# A nanobody against valyl-tRNA synthetase, side chain by side chain

The starting design is a 122-residue nanobody that sits against valyl-tRNA synthetase from Betaproteobacteria, mostly through CDR3. Nothing here is measured: every structure and effect is a prediction.

Target sequence: MTRRAAIILGALLPSLALAHGHPGTIDPASPDAWQYRLCGEMATVAIQALHDRDRGRPMKAYPDNGGPAAAIANAIARRVFEEPQISSPKKAETFGRGYCMERLQKQD

Starting nanobody: EVQLQASGGGFVQPGGSLRLSCAASGSISSFDAMGWFRQAPGKEREFVSAIRTSGSGTSYYADSVKGRFTISRDNSKNTVYLQMNSLRAEDTATYYCAPILMFGGDFFVKYWGQGTQVTVSS

The predicted pose of the binder on its target:
């Protein structure tokens, strides 16, 4: 019975499922996830900007000729550099995701 | 909100050609690219081709259509075209155009319009 308990513990590693559960470069079958996926990328942008700011590195520029998504990313990075209150990865994540969600709604 | 209308589908024999059109009503500056997707009965919708709405108009193609399909745009008409040559039975599908946001190597499709049917049969 001890081996079966270890197997159950092994099956309780949901972090392994998260490590393998990513969409590819095309996701036409996930109709309600696009906004959360894009704004997840924008949360990563904010976290990267926080790390660069705290290490004294220059702000990463996302090419302006990349269109509206790059514009959102650049605005996020700039705001993190300008706002000392964005002072932890969690705060940066929350800001980046929230800014992205708001910007996408205003594109209508 | 931008509305995209796909048209130009039809019936064609293998080896034939069709040209699809996707006309946009409204500003295209709210998205990074205009793209073509297709869905055959019983299959998932799949990417076909996309063209950026700004810059030099970089084009992208799925491997299954590369060399046979050509995407282009006419900015004066707010229209994107898909020239489909050397058509095969497996190209039979409903074709959709859609606005795309692009970031981090991924496509993000905001909404889908109605499609145009392409049927390739001998």
């Amino acid at each position: 019975m001890t081996r079966r308990a270890a197997i159950i513990l092994g099956a309780l590693l949901p972090s392994l499922a998260l490590a393998h559960g990513h969409p590819g470069t095309i996701d036409p079958a996930s109709p309600d996830a696009w906004q959360y996926r894009l704004c997840g990328e924008m949360a990563t942008v904010a976290i990267q900007a926080l790390h660069d700011r705290d290490r004294g590195r220059p702000m990463k520029a996302y090419p302006d000729n990349g269109g509206p998504a790059a514009a959102i990313a650049n605005a996020i990075a700039r705001r993190v550099f300008e706002e000392p209150q964005i002072s932890s990865p969690k705060k940066a994540e929350t800001f980046g995701r929230g800014y992205c969600m708001e910007r996408l709604q205003k594109q209508d | 909100e931008v509305q995209l209308q796909a048209s130009g589908g039809g019936f064609v024999q293998p080896g034939g050609s069709l040209r699809l059109s996707c006309a946009a009503s409204g500003s295209i500056s709210s998205f990074d690219a205009m793209g073509w997707f297709r869905q055959a009965p019983g299959k998932e919708r799949e990417f076909v081709s996309a063209i950026r709405t700004s810059g030099s108009g970089t084009s992208y193609y799925a491997d299954s259509v590369k060399g046979r399909f050509t995407i282009s745009r006419d900015n004066s008409k707010n229209t994107v075209y898909l020239q489909m040559n050397s058509l095969r039975a497996e190209d039979t599908a409903t074709y959709y155009c859609a606005p795309i946001l692009m970031f981090g190597g991924d496509f993000f499709v905001k909404y889908w319009g109605q499609g145009t049917q392409v049927t390739v049969s001998s």

Numbering is sequential along each chain, not Kabat or IMGT. The binder's F103 lies among target E41, M42, V45, Y62, A69, A70 and A73. Binder L101, F108 and K110 cover the neighbouring target patch of W34, R37, L38 and P68, while D32 in CDR1 rests against target G67 and P68.

Every change is in the binder, and each mutant is compared with the working design, the best so far.

## CDR3 and the target helices

My guess from the prediction is that L101F strengthens binding. The CDR3 leucine touches target L38 and P68, and the phenylalanine keeps both while reaching W34 and L104. The larger ring probably fills this hydrophobic patch better. This becomes the working design.

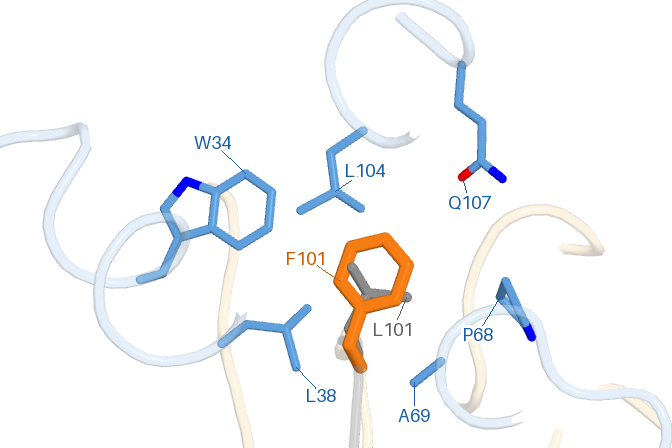
L101F with target W34, L38, P68 and L104, showing the old side chain in gray, the new one in orange and target residues in blue. Here and below, any dashes link polar atoms that lie close in one sampled model; the text follows the consensus of the predictions, so the two can differ.

The R52Y+F108W variant is one to drop; it is predicted to bind far worse. In CDR2, Y52 turns a faint contact with target N65 into a hydrogen bond. In CDR3, W108 keeps target L38 but trades R37 for E41, and the pose shifts. Even with a new salt bridge from binder R45 to target D27 it loses, and the contacts don't explain why.

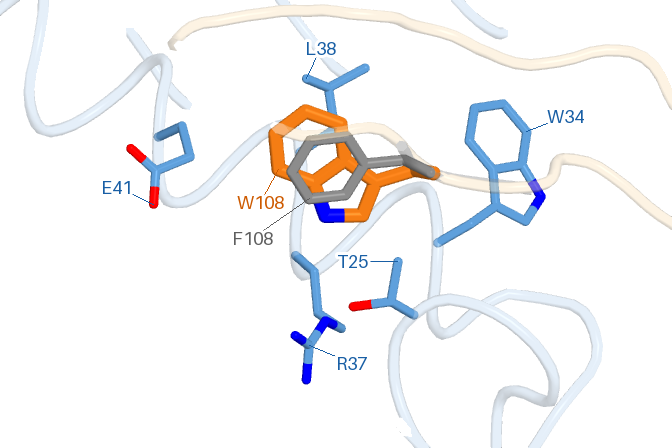
F108W near target R37, L38 and E41, with the old binder laid onto the new pose.

Honestly, the D106V mutant looks like a big step backward in the model. The CDR3 aspartate sits near target E41, so removing that like charge sounds helpful, yet no reliable pose emerges. The old contacts offer no reason.

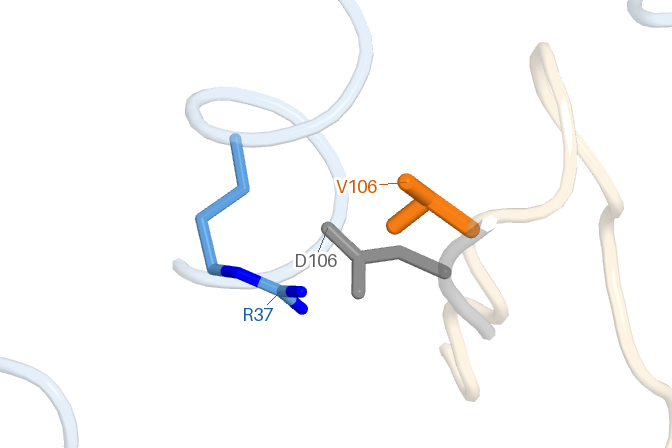
D106V near target R37, with the variant laid onto the earlier pose.

The way I see it, F101L+F108L is a large predicted loss for binding. The nanobody docks differently: L101 leaves the target's W34 patch for E41, and L108 moves from target R37 and L38 to Y62 and A69. The two rings may help hold CDR3 in place.

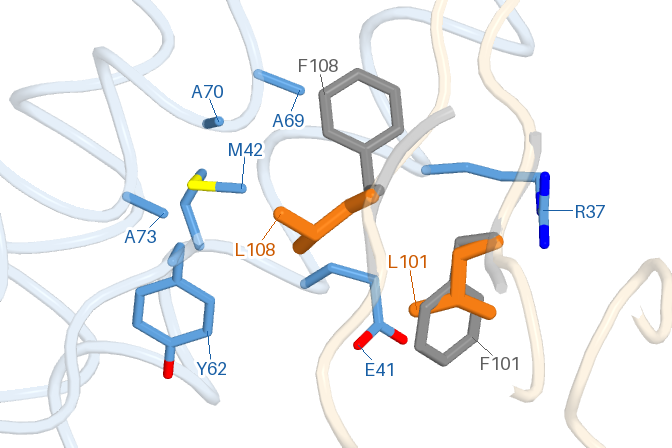
F101L+F108L near target E41, Y62 and A69, with the old binder laid onto the new pose.

## CDR1 and the surface around target P68

My guess is that S30G+S54G leaves predicted binding about the same. Position 30 in CDR1 only grazes target P68 and Q107 either way, and position 54 in CDR2 loses a marginal contact with target N65. The serines seem to contribute little here, and the working design stays.

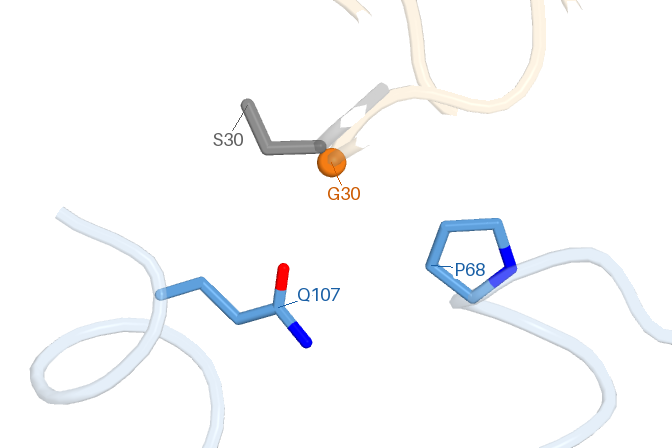
S30G near target P68 and Q107, with the old binder laid onto the new pose.

The D32N+F107L variant goes out, with much poorer computed binding. Binder D32 lies against target G67 and P68, while F107 in CDR3 just brushes target R37. Removing the charge and the ring together leaves no dependable pose, and I can't separate their effects.

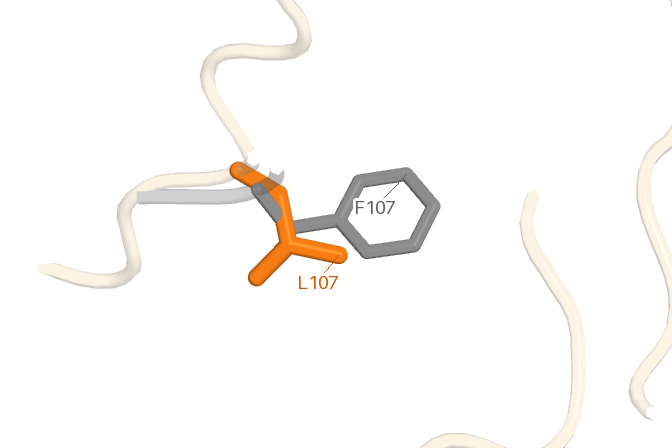
F107L, with the variant laid onto the earlier pose and no target residue close enough to draw.

Honestly, the D32E mutant looks like a major setback for predicted binding. Glutamate keeps the charge and still touches target G67 and P68, but the pose shifts, and binder D106 gains a salt bridge to target R4. I suspect the extra methylene fits poorly here, though the contacts show no obvious defect.

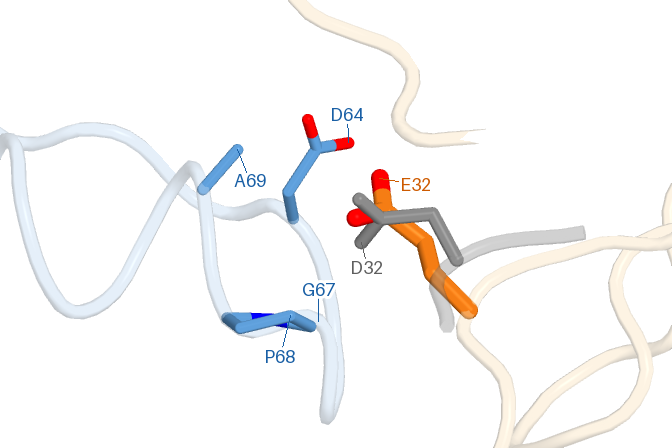
D32E near target G67, P68 and A69, with the old binder laid onto the new pose.

As I read it, F31W+D32L is a heavy loss for modelled binding. Binder F31 only skims target P68, and enlarging it while making position 32 hydrophobic gives no credible pose. That fits a preference for aspartate at 32, although the tryptophan could also be responsible.

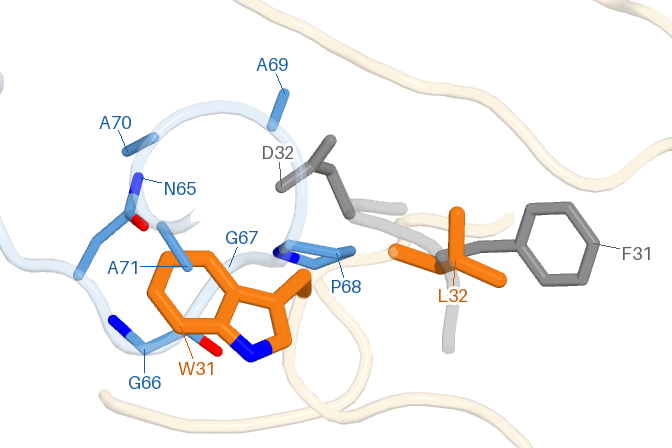
F31W+D32L near target G67, P68 and A69, with the variant laid onto the earlier pose.

## The CDR3 tip and its flanks

My guess from the model is that G104R+F107I strengthens binding. Glycine has no consistent contact, whereas R104 forms a salt bridge with target E41 and a hydrogen bond to T44. Position 107 goes from brushing target R37 to a backbone hydrogen bond with it. A positive charge plausibly suits the acidic E41, but either change could contribute. Both enter the working design.

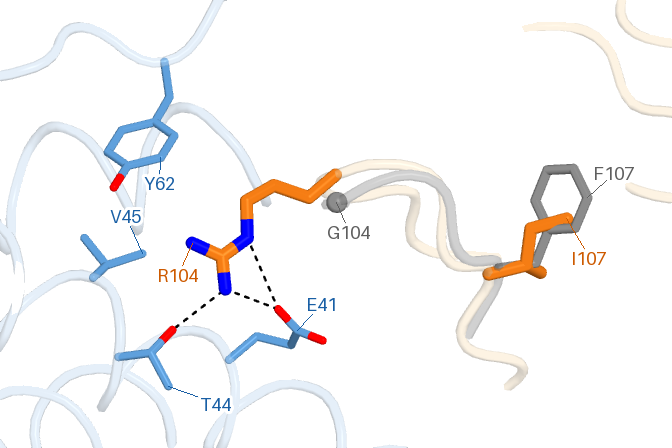
G104R+F107I with target E41, T44, V45 and Y62.

The F101Y+F108Q variant is a discard; it is expected to bind worse. Y101 keeps the hydrophobic contacts and hydrogen-bonds to target Q107. Q108 hydrogen-bonds to target R37 but gives up L38 and E41, which the phenylalanine touches in this pose, and binder I107 loses its backbone bond. The new polar bonds apparently don't repay those losses.

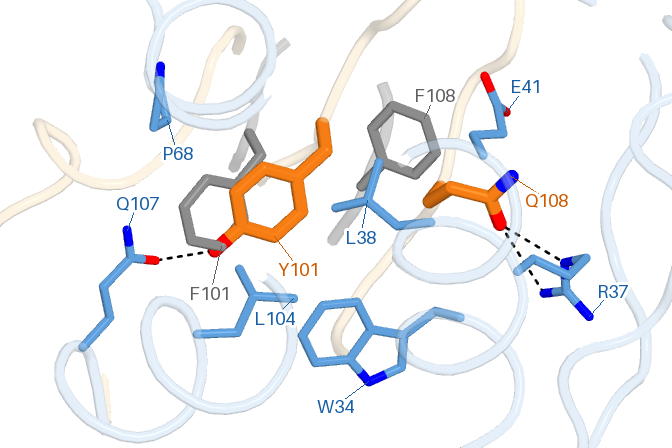
F101Y+F108Q with target W34, R37, L38 and Q107.

Honestly, the F31I mutant looks like a wash in the prediction. Either side chain makes only glancing contact with target P68. As the pose shifts, binder S54 reaches target G66, while F101 loses target Q107 and I107 loses its bond to target R37. The ring seems dispensable, but F31 stays.

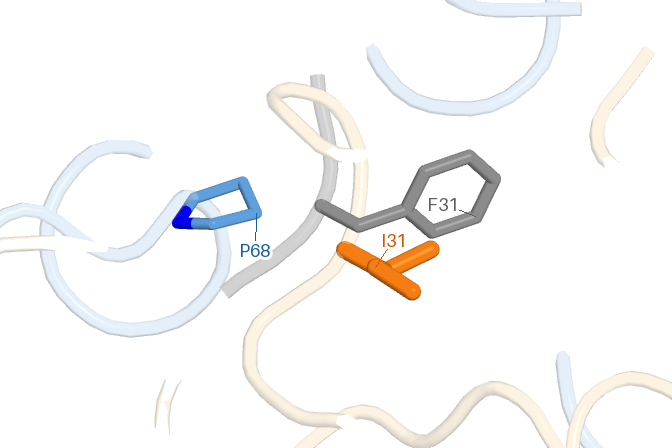
F31I beside target P68.

The way I see it, F103L+K110L is a severe predicted loss. Binder F103 fills the pocket between target M42, V45 and Y62, while K110 lies against target W34 and now pairs with target D108. Leucines shrink one side chain and neutralize the other, and no convincing pose remains. Either could be the cause.

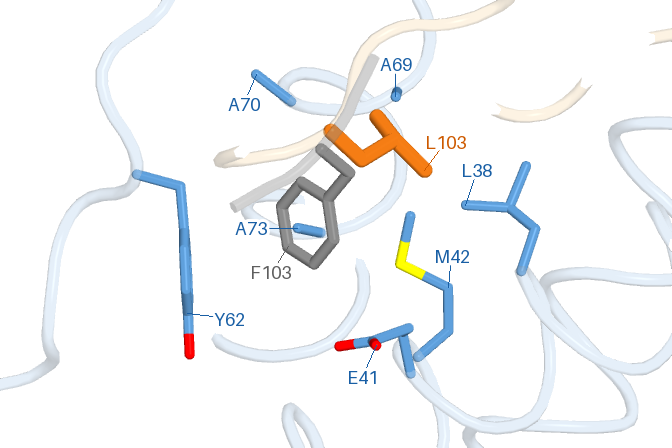
F103L near target M42, Y62 and A73, with the variant laid onto the earlier pose.

My guess, going by the calculation, is that F103K+D106T weakens binding greatly. There is no trustworthy pose, even though threonine removes the like charge near target E41. A lysine would be costly to bury in the largely nonpolar pocket F103 occupies, but that change isn't isolated here.

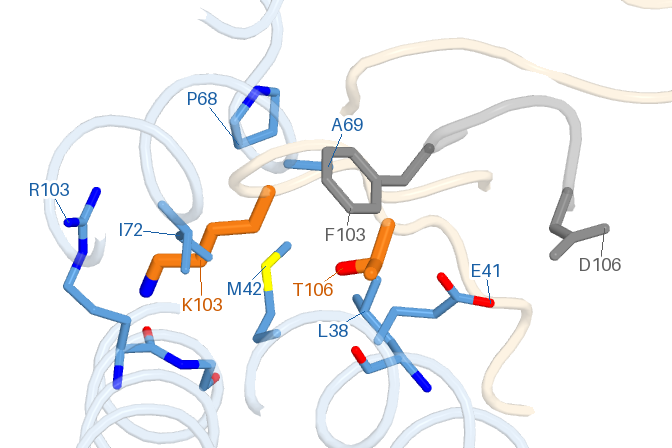
F103K+D106T near target L38, E41 and M42, with the variant laid onto the earlier pose.

The F101V variant can be dropped; its predicted binding is far weaker. Valine keeps only target L38, losing W34, P68, L104 and Q107 as the pose shifts. With phenylalanine also beating leucine, this position seems to need enough reach to span the patch.

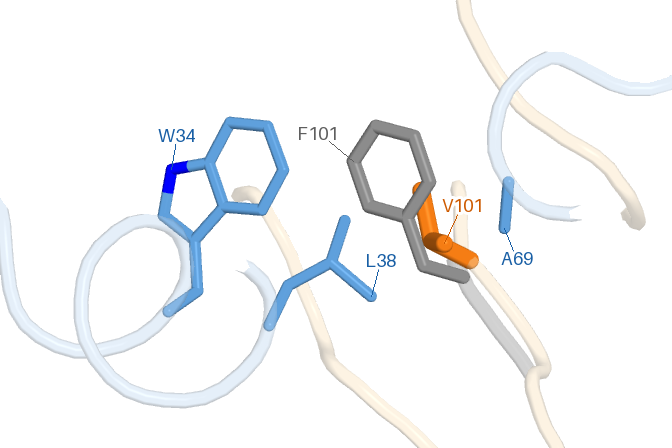
F101V near target W34 and L38, with the old binder laid onto the new pose.

Honestly, the R104G+I107L mutant looks like a step backward in computed binding. Glycine gives up the salt bridge to target E41 and the hydrogen bond to T44, while L107 keeps the backbone bond to target R37. That points toward the arginine mattering, though the leucine may share the blame.

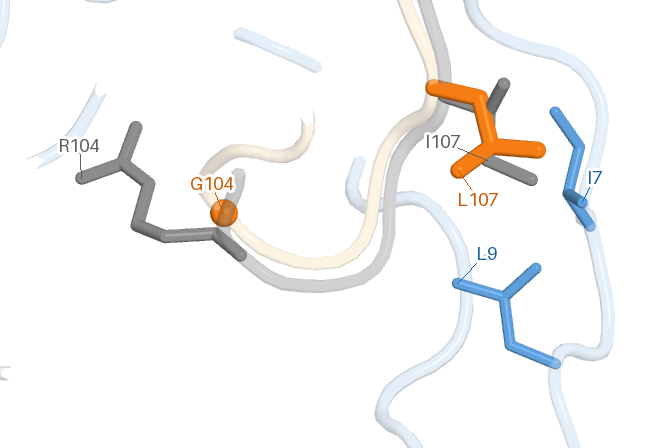
R104G+I107L with target I7 and L9, with the old binder laid onto the new pose.

## CDR2 and its neighbours at the interface

To my eye, R52Y+K110L is a large loss for predicted binding. Binder R52 hardly reaches target N65, whereas K110 has both target W34 and the salt bridge to D108. The mutant has no reliable pose. Losing the lysine is a plausible cause, but both changes have appeared only in unsuccessful pairs.

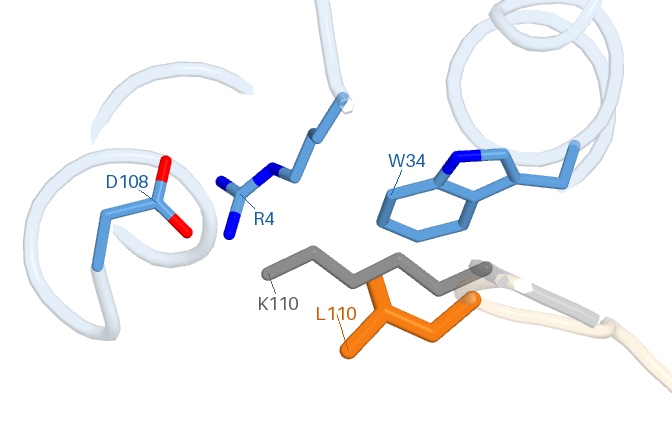
K110L near target W34 and D108, with the variant laid onto the earlier pose.

My guess from the prediction is that R52F+D106V strengthens binding. F52 lies against target N65 and G67, and V106 touches target D27, with the like charge near E41 gone. The pose shifts: binder F47 meets target P23, S54 bonds to the target's G66 backbone, and R104 adds a hydrogen bond to target Y62. Binder F101 loses target Q107, and I107 its bond to target R37.

Both changes join the working design. D106V does badly alone on an earlier design, so its effect probably depends on its company, perhaps F52, R104 or I107.

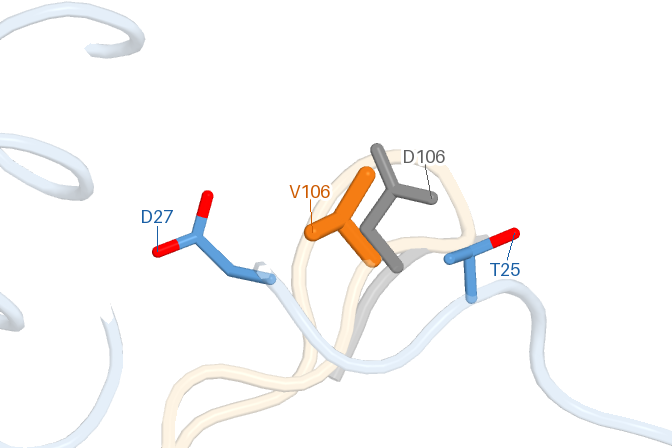
D106V near target T25 and D27, with the old binder laid onto the new pose.

The S30T variant brings no predicted gain or loss. Serine and threonine both touch target Q107, and the added methyl finds no new partner. S30 stays.

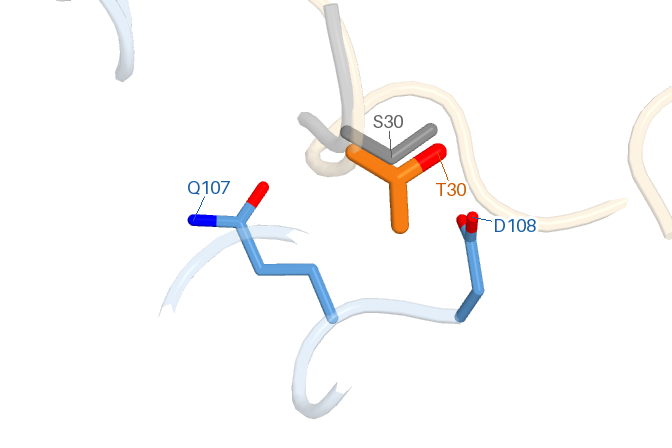
S30T with target Q107 and D108.

Honestly, the F103Y mutant looks like a big step backward in the model. One added hydroxyl is enough to leave no dependable pose. I infer that the pocket lined by target M42, V45, Y62, A69 and A73 lacks room or a polar partner for it.

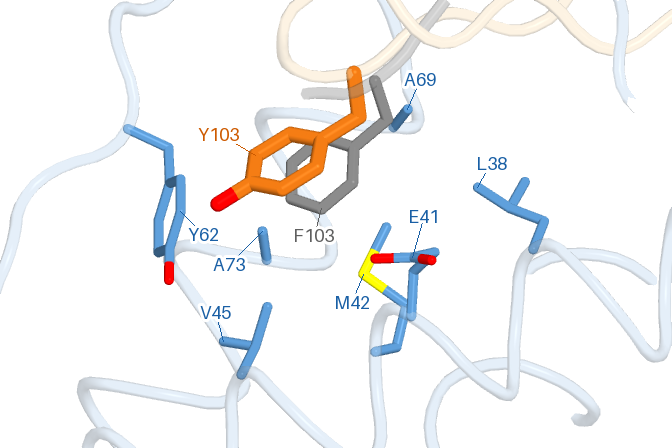
F103Y near target M42, V45, Y62 and A73, with the variant laid onto the earlier pose.

## The whole interface

The best design carries R52F+L101F+G104R+D106V+F107I. It is predicted to bind far better than the start, and its interface is modelled with confidence.

Final nanobody: EVQLQASGGGFVQPGGSLRLSCAASGSISSFDAMGWFRQAPGKEREFVSAIFTSGSGTSYYADSVKGRFTISRDNSKNTVYLQMNSLRAEDTATYYCAPIFMFRGVIFVKYWGQGTQVTVSS

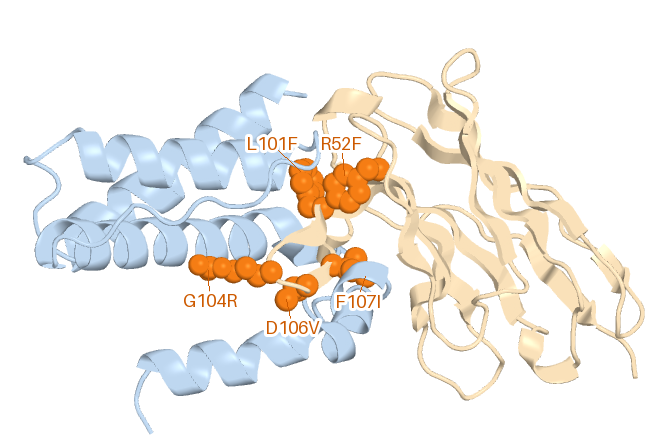
The final complex, with the target in pale blue, the binder in pale orange and side chains that differ from the start as orange spheres.

The predictions favor phenylalanine at binder 101, spanning target W34, L38, P68 and L104, and at 103, filling the pocket by target M42, V45 and Y62. They favor R104 facing target E41, and the short D32 beside target P68, where it hydrogen-bonds to the A69 backbone. F108 against target R37 and L38, and K110 by target W34 and D108, look worth keeping, though neither is changed alone.

F52 and V106 are favored together in this background. In the final model, binder G105 and I107 pair backbone to backbone with the target's G24–D27 loop, and binder framework residues F37, F47, Y60 and W112 add contacts nearby. Binder positions 30, 31 and 54 tolerate some changes without gain.

The predictions argue against shrinking 101, making 103 polar, lengthening 32, or trading hydrophobic contact for hydrogen bonds around target L38.